Designing a nanobody against a RelE/ParE family toxin

A phenylalanine on a helix crowded with acidic side chains marked this site, offering a binder a greasy patch amid negative charge. It belonged to the target, a bacterial RelE/ParE family toxin from a type II toxin-antitoxin system. The binder was a 126-residue nanobody. Every structure and outcome here came from a model's prediction, not from an experiment.

Target sequence: MSLRLRITRRAAAQIETAAAWWMQHRPLAPHAFTDDLEAAFDLLLRQPGAGTPIANVPLVGVRRLNLGRIRYYLYYRAQQKELVVLALWHTSRRGLPPL

Starting nanobody: QVQLQESGGGLVQPGGSLRLSCAASGFTPSDLARYWVRQAPEKGLEWVSTILIGIGSTYYKDSVKGRFTVSRDNAKNTLYLQMNSLKPEDAAQYYCAKGRGGFLASLVLNPDFDYRGQGTQVTVSS

Co-folded model of the target and the binder:
Amino acid sequence: MSLRLRITRRAAAQIETAAAWWMQHRPLAPHAFTDDLEAAFDLLLRQPGAGTPIANVPLVGVRRLNLGRIRYYLYYRAQQKELVVLALWHTSRRGLPPL
Amino acid sequence: QVQLQESGGGLVQPGGSLRLSCAASGFTPSDLARYWVRQAPEKGLEWVSTILIGIGSTYYKDSVKGRFTVSRDNAKNTLYLQMNSLKPEDAAQYYCAKGRGGFLASLVLNPDFDYRGQGTQVTVSS
Repeated sequence: MSLRLRITRRAAAQIETAAAWWMQHRPLAPHAFTDDLEAAFDLLLRQPGAGTPIANVPLVGVRRLNLGRIRYYLYYRAQQKELVVLALWHTSRRGLPPL
Repeated sequence: QVQLQESGGGLVQPGGSLRLSCAASGFTPSDLARYWVRQAPEKGLEWVSTILIGIGSTYYKDSVKGRFTVSRDNAKNTLYLQMNSLKPEDAAQYYCAKGRGGFLASLVLNPDFDYRGQGTQVTVSS
């Protein structure tokens, strides 16, 4: 019935890097990054179509969600019984992450 | 939804060690982070550490780095805080916590207590 969350190795590394940066540079709100990302996971597991479709990528069904408070795009796809997190990419970067 | 219960507090001498446990039920697929926070008498909640559950990375407040270690037993949904080289300033009520969107906005972990347990007291004799 419900989707399972899967995080690719690449996305996990991006999350670790972003979390480390957040803890170092935003010490007054150390939980904000993880809270917003967790809320995004919760939303997407219930509503995998919430993000914007991404064209011109090899994978079918890629979408992204804008996490505006922490300034990241979360790239993902829903496939069969999984929600697959593909990338976490700062909104100031141009272009698409490696997918 | 999530239920959290802390244990393992007690009285130790300066330089001593304690291991806190946080038993959790109701982990959801969206869960990413768990926190240890603490509160000394007449002070606000102070962040101590974060663990990224699915990834395993840990992060610590500067004053506890090298002395405190978070770990997790995946099979039992139990989070641990190993506290070594304890100092009088570490004395506090310790809570494990789940944050969600509203944690910062409230400046206190959600008042309905679904986001933290009852806490466990750590006392360091002086």

Residues are numbered sequentially along each chain, not by an antibody scheme. At the start, binder L32 in CDR1 lay against that phenylalanine, target F41, and its neighbours, while binder Y35 hydrogen-bonded to target T34 and D35. CDR2 covered a helical stretch from target A12 to M23, and framework W47 rested on target M23 and P30. CDR3 reached target H31 and D42. Each variant was made from the parent sequence, the best design so far, and its substitutions were kept only if it improved on that parent.

What G99D did to predicted binding, relative to the parent sequence, was reduce it sharply. Binder G99 in CDR3 had grazed target D35 and E38, and the variant could not be placed with confidence. A plausible reading is that aspartate added both bulk and negative charge beside these carboxylates.

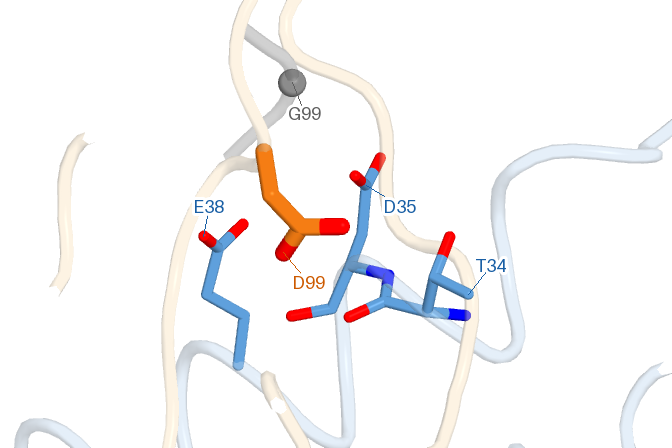
G99D beside target T34, D35 and E38, with the old side chain gray, the new one orange and target residues blue. Only one of the repeated predictions is pictured each time, with dashes for its possible hydrogen bonds; some don't hold up in repeat predictions, and the text doesn't count them.

The model suggested that Y59S, R100L and G101F together greatly hindered recognition of the target. In the parent, binder Y59 had hydrogen-bonded to the backbone of target E16 and covered A19, A20 and M23. Binder R100 had formed a salt bridge with target D42, and binder G101 had skimmed target D35. No reliable pose emerged, so the effects of the lost ring, lost charge and added bulk could not be separated.

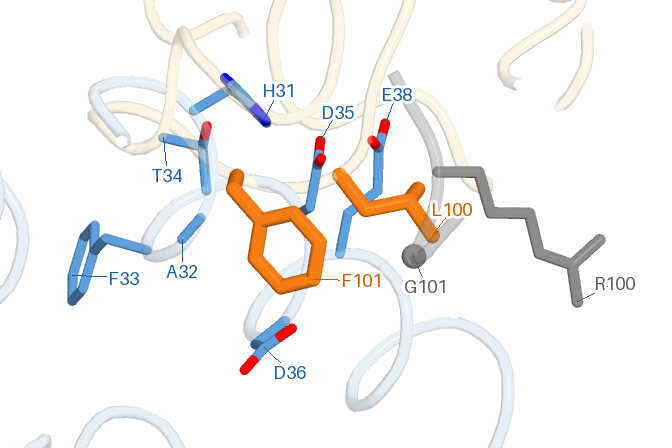
R100L and G101F near target H31 through D36 and E38.

Predicted binding after S30G was about the same. Binder S30 in CDR1 had rested on target F41 and D42, whereas glycine only brushed these and target L5, E38 and L45. Binder F103 also left target H31. The serine side chain apparently contributed little on balance, but the parent stood.

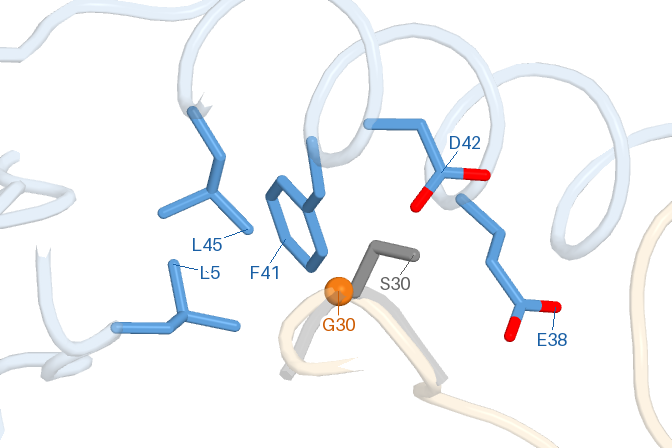
S30G with target L5, E38, F41, D42 and L45.

The effect of G99Y was to reduce predicted binding. Tyrosine made only glancing contact with target D35 and E38, as glycine had. Meanwhile binder L32 came off target F41, binder S57 lost its hydrogen bond to target E16, and binder F103 left target H31. The ring seemed to unsettle the interface without adding useful contact of its own.

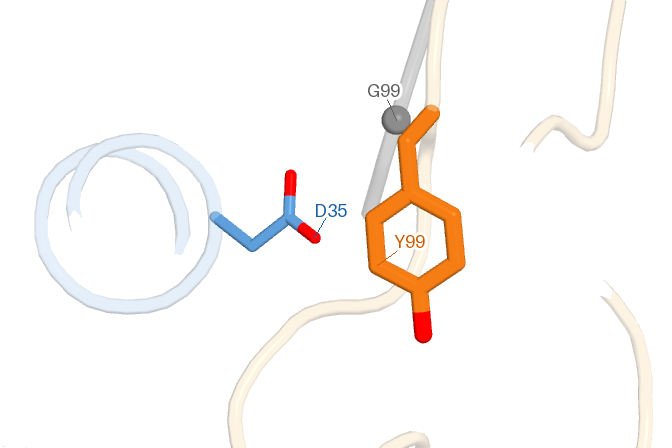
G99Y beside target D35.

Combining L32W, Y59H and R100S severely hindered recognition in the model. Binder L32 had nestled among target T34, L37, E38 and F41, where tryptophan may have been too large. Histidine offered a smaller, more polar ring to target A19, A20 and M23, and serine could not keep the salt bridge to target D42. With no dependable pose and all three changed at once, the cause stayed open.

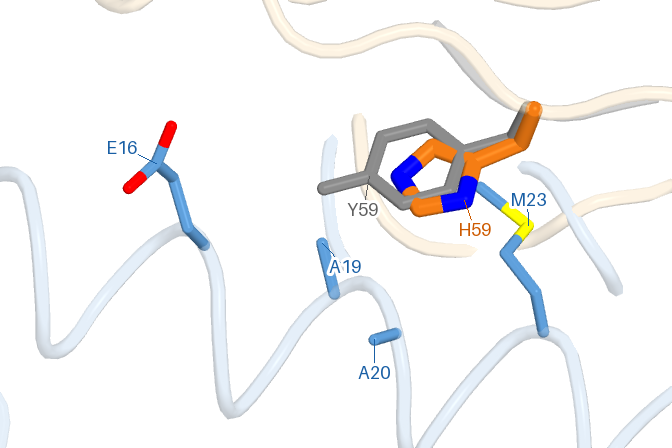
Y59H with target E16, A19, A20 and M23.

Computed binding after L107R was stronger, and this variant became the parent sequence. Neither leucine nor arginine at this CDR3 position touched the target consistently, and binder F103 lost its packing on target H31, so the contacts did not explain the gain. Extra positive charge may have suited the acidic site from a distance.

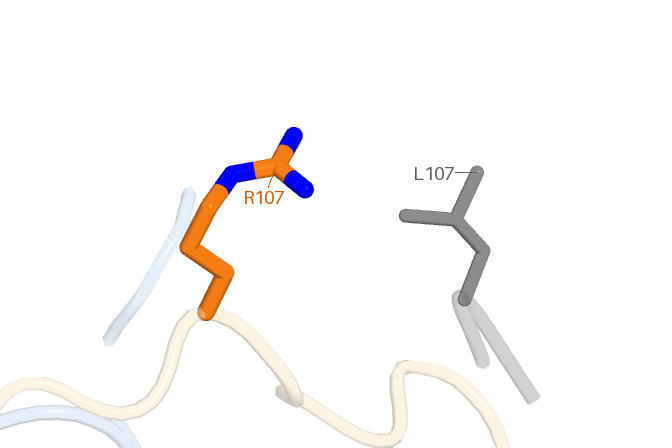
L107R in the binder, with no target residue near enough to be drawn.

What L32F did to modelled binding was reduce it greatly. The leucine had fitted against target T34, L37, E38 and F41, with a backbone hydrogen bond to E38, but the variant had no convincing placement. Phenylalanine is also hydrophobic, so shape probably mattered: a broad, rigid ring may not fit where a branched chain does.

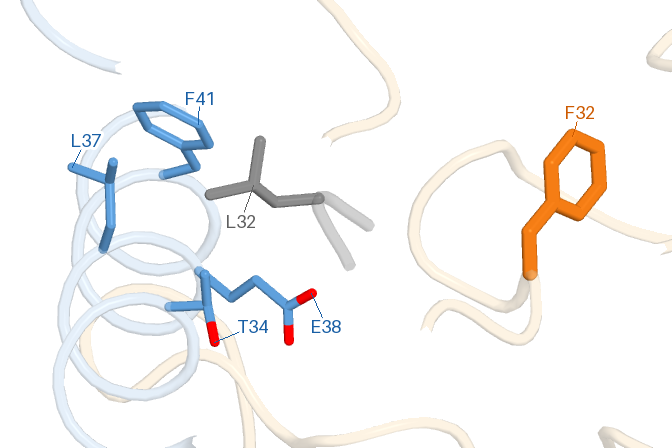
L32F among target T34, L37, E38 and F41.

The model indicated that S57I strongly hindered recognition. Binder S57 in CDR2 had both touched and hydrogen-bonded to target E16, and with isoleucine the pose became uncertain. Isoleucine has no hydroxyl, so it likely put a bulky hydrocarbon where the carboxylate had found a polar partner.

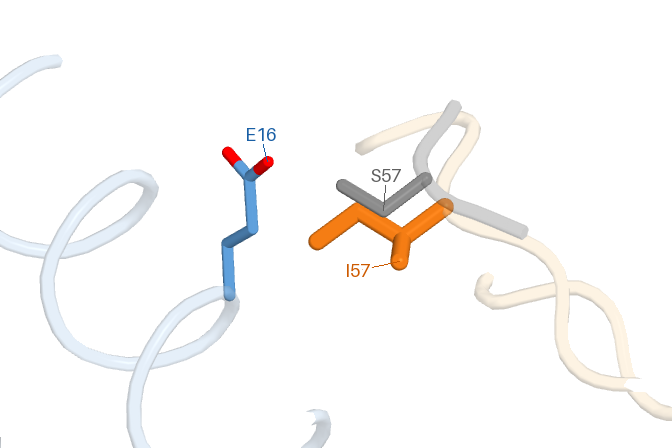
S57I beside target E16.

Binding after G54R was predicted to be stronger, and the substitution joined L107R in the parent sequence. This CDR2 glycine had made no lasting contact, whereas arginine lay against target L5 and I7. Its long side chain can pack on hydrophobic residues, which may have helped. The pose also shifted: binder R100 gained a backbone hydrogen bond to target D35, binder L32 left target T34, and binder K98 lost a salt bridge to target E38.

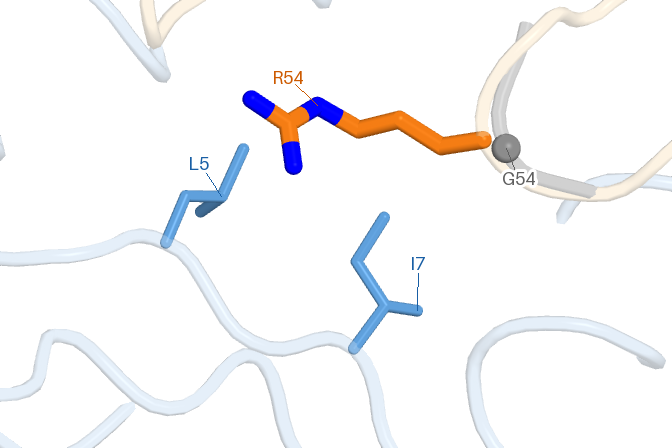
G54R with target L5 and I7.

The joint effect of L32Q, R54L and S57R was a steep drop in predicted binding. Glutamine brought a polar amide to the position facing target L37 and F41, leucine shortened the side chain that had reached target L5 and I7, and arginine replaced the small hydrogen-bonding partner of target E16. The model settled on no trustworthy pose, and any of these could have been responsible.

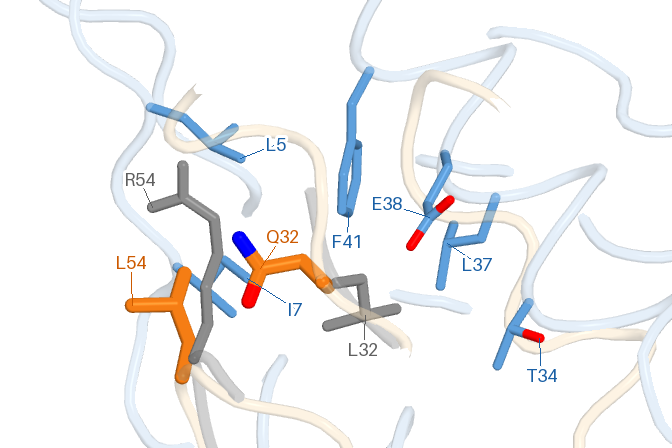
R54L and L32Q with target L5, I7, T34, L37, E38 and F41.

Tried again in the current parent, G99D greatly hindered modelled recognition. Glycine had lightly touched target D35 and E38, while aspartate grazed only D35, and binder R100 lost its backbone hydrogen bond to that residue. Taken with G99Y, this suggested that position 99 had little room for a side chain, with negative charge an added burden.

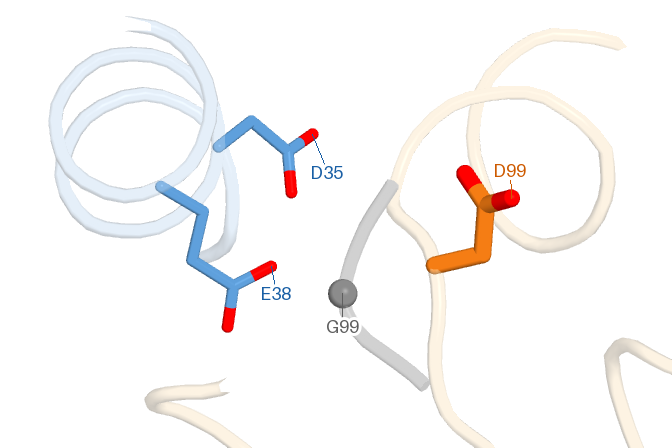
G99D beside target D35 and E38.

Expected binding after S30D was much weaker. Serine had lain on target F41 and D42, but aspartate kept only D42, bringing like charges close together. Binder R100 again lost its backbone hydrogen bond to target D35. Since glycine had been tolerated here, repulsion was a likelier cause than the missing serine.

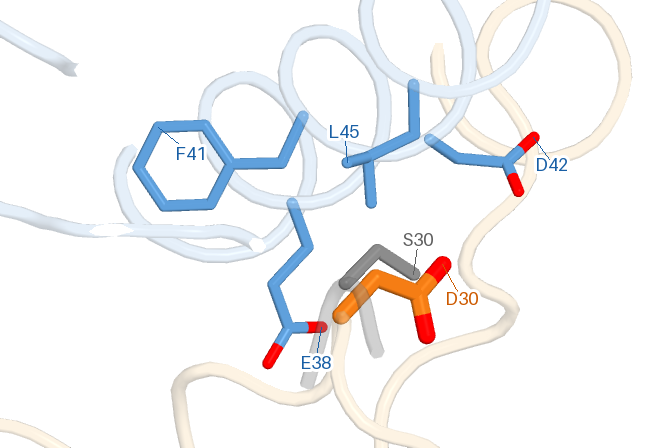
S30D with target E38, F41, D42 and L45.

I55L did essentially nothing to predicted binding, and the parent was retained. Leucine in this CDR2 position covered target A12, I15 and E16 just as isoleucine had, although binder L32 slipped off target F41 and binder R54 off target I7. The patch appeared to accept either branched hydrocarbon.

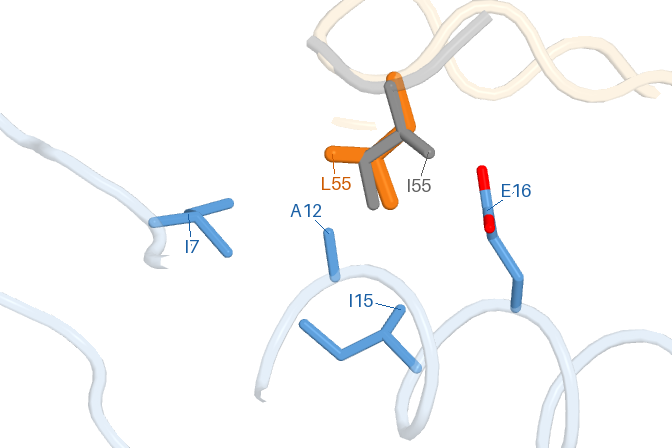
I55L with target I7, A12, I15 and E16.

The model suggested that D31S, G101S and L104G together hindered recognition. Binder position 31 lost its faint contact with target E38, and position 104 no longer rested on target H31. Binder G101 had made a backbone hydrogen bond to target D35, whereas serine merely skimmed target D35, D36, A39 and R69. In the shifted pose, binder R34 gained a salt bridge to target D35, but binder S30 left target F41 and D42, and binder L32 left target L37. The lost packing may have outweighed the gains, though no one substitution could be blamed.

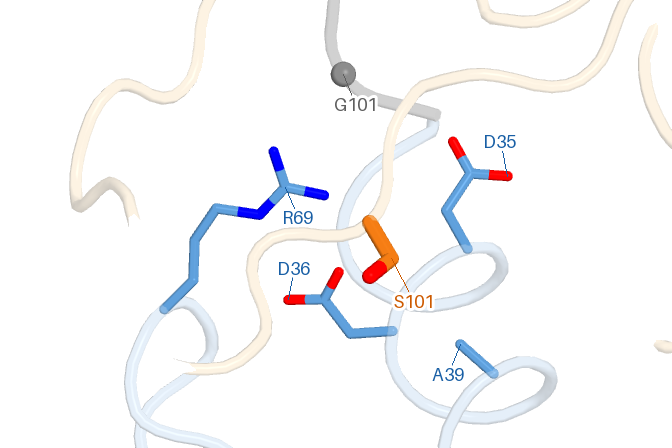
G101S with target D35, D36, A39 and R69.

Computed binding after A33R was far weaker. Binder A33 in CDR1 had sat against target T34 and made a backbone hydrogen bond to target E38, while arginine found no stable partner. The pose moved, bringing binder T50 and L52 onto target T34 but pulling binder S30 off target F41 and D42, and binder L32 off target L37. Even beside an acidic helix, a positive side chain presumably needed room to fit.

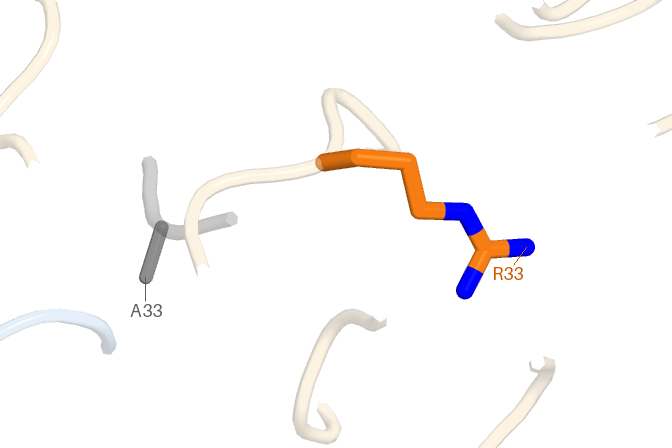
A33R in the binder, with no target residue close enough to be shown.

What S30G, D31S and I55L together did to predicted binding was improve it, and all three entered the parent sequence. Glycine gave up serine's packing on target F41 and D42 for light contact. Binder S31 brushed target E38, as aspartate had, and also D42, while binder L55 kept the contacts with target A12, I15 and E16.

As the pose shifted, binder T28 gained a hydrogen bond to target D42, binder R34 a salt bridge to target E38, and binder Y35 a hydrogen bond to the backbone of target H31. Binder R100 lost its backbone bond to target D35. Removing a negative charge may have let CDR1 settle against the acidic helix. However, D31S was never tried alone, and S30G and I55L, each neutral in an earlier variant, could have mattered in combination.

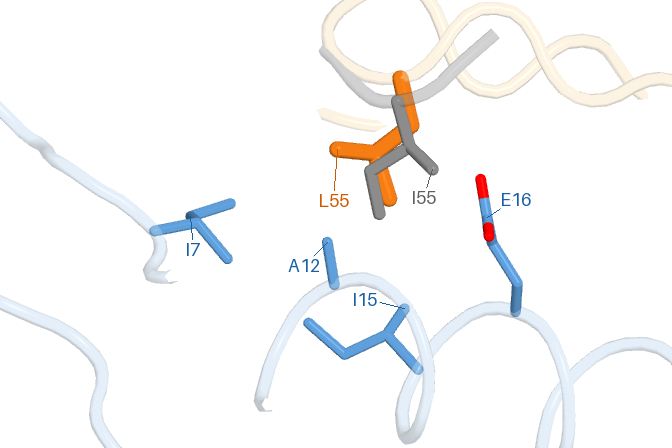
I55L beside target I7, A12, I15 and E16.

According to the model, T28N hindered recognition. Binder T28 in CDR1 had hydrogen-bonded to target D42, which asparagine only grazed. Binder P29 gained packing on target L45, but binder R34 lost its salt bridge to target E38, and binder Y35 lost its bond to the target H31 backbone and its packing on D35. The longer amide apparently could not reproduce the geometry of threonine's hydroxyl.

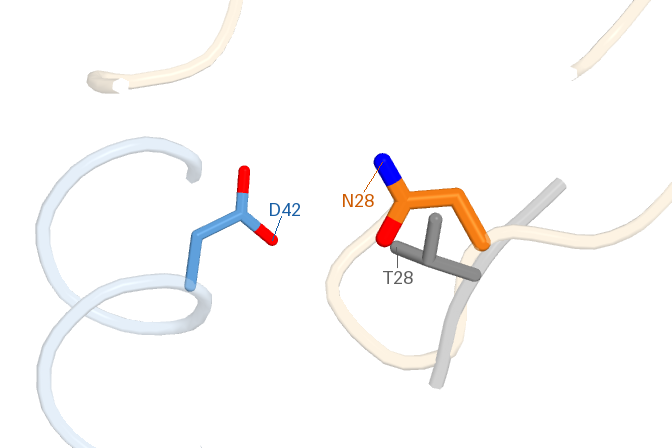
T28N beside target D42.

Predicted binding after R100N was about the same, so the parent stood. Arginine had by now only skimmed target D35, while asparagine made a backbone hydrogen bond to it. Binder F103 and S106 gained backbone hydrogen bonds to target D36 and R69 respectively, and binder L104 met target A39. However, binder A33 and R34 lost their bonds to target E38, and binder Y35 its bond to the target H31 backbone. Gains in CDR3 seemed to offset losses in CDR1.

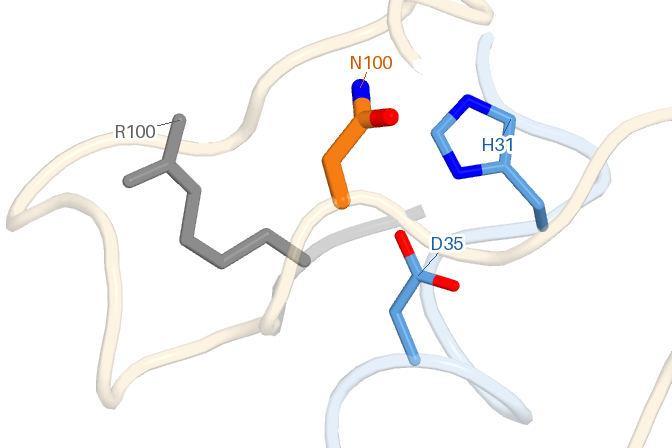
R100N with target H31 and D35.

The best design overall carried S30G, D31S, G54R, I55L and L107R. It was predicted to bind far better than the starting nanobody, with a confidently modelled interface.

Final nanobody: QVQLQESGGGLVQPGGSLRLSCAASGFTPGSLARYWVRQAPEKGLEWVSTILIRLGSTYYKDSVKGRFTVSRDNAKNTLYLQMNSLKPEDAAQYYCAKGRGGFLASRVLNPDFDYRGQGTQVTVSS

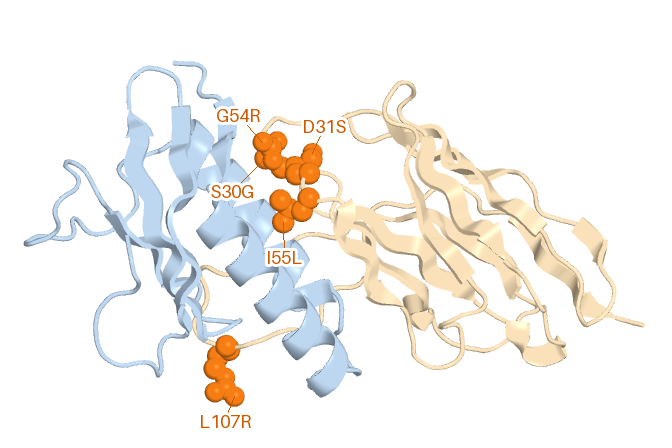
The whole final complex, with the target pale blue, the binder pale orange and side chains that differ from the start as orange spheres.

Against the target's acidic helix, the predictions favored leucine at binder position 32 to meet target L37 and F41, with a small alanine at binder position 33. Around them they favored polar partners: binder T28 for target D42, binder R34 for target E38, and binder Y35 for target H31, T34 and D35. In CDR2 they favored R54 reaching target L5, leucine or isoleucine at 55 against target A12 and I15, and a small hydroxyl at 57 for target E16. Binder W47, T50 and Y59 covered target M23, and binder F103 ended up against target A40, L43, L65 and L67, though none of these positions was tested alone.

The predictions disfavored acidic side chains at binder positions 30 and 99, an aromatic ring at 32 or 99, asparagine at 28 and isoleucine at 57. Added arginine was favored at 54 and 107, which had lacked steady contact, but disfavored at 33, where a small residue already sat against the target.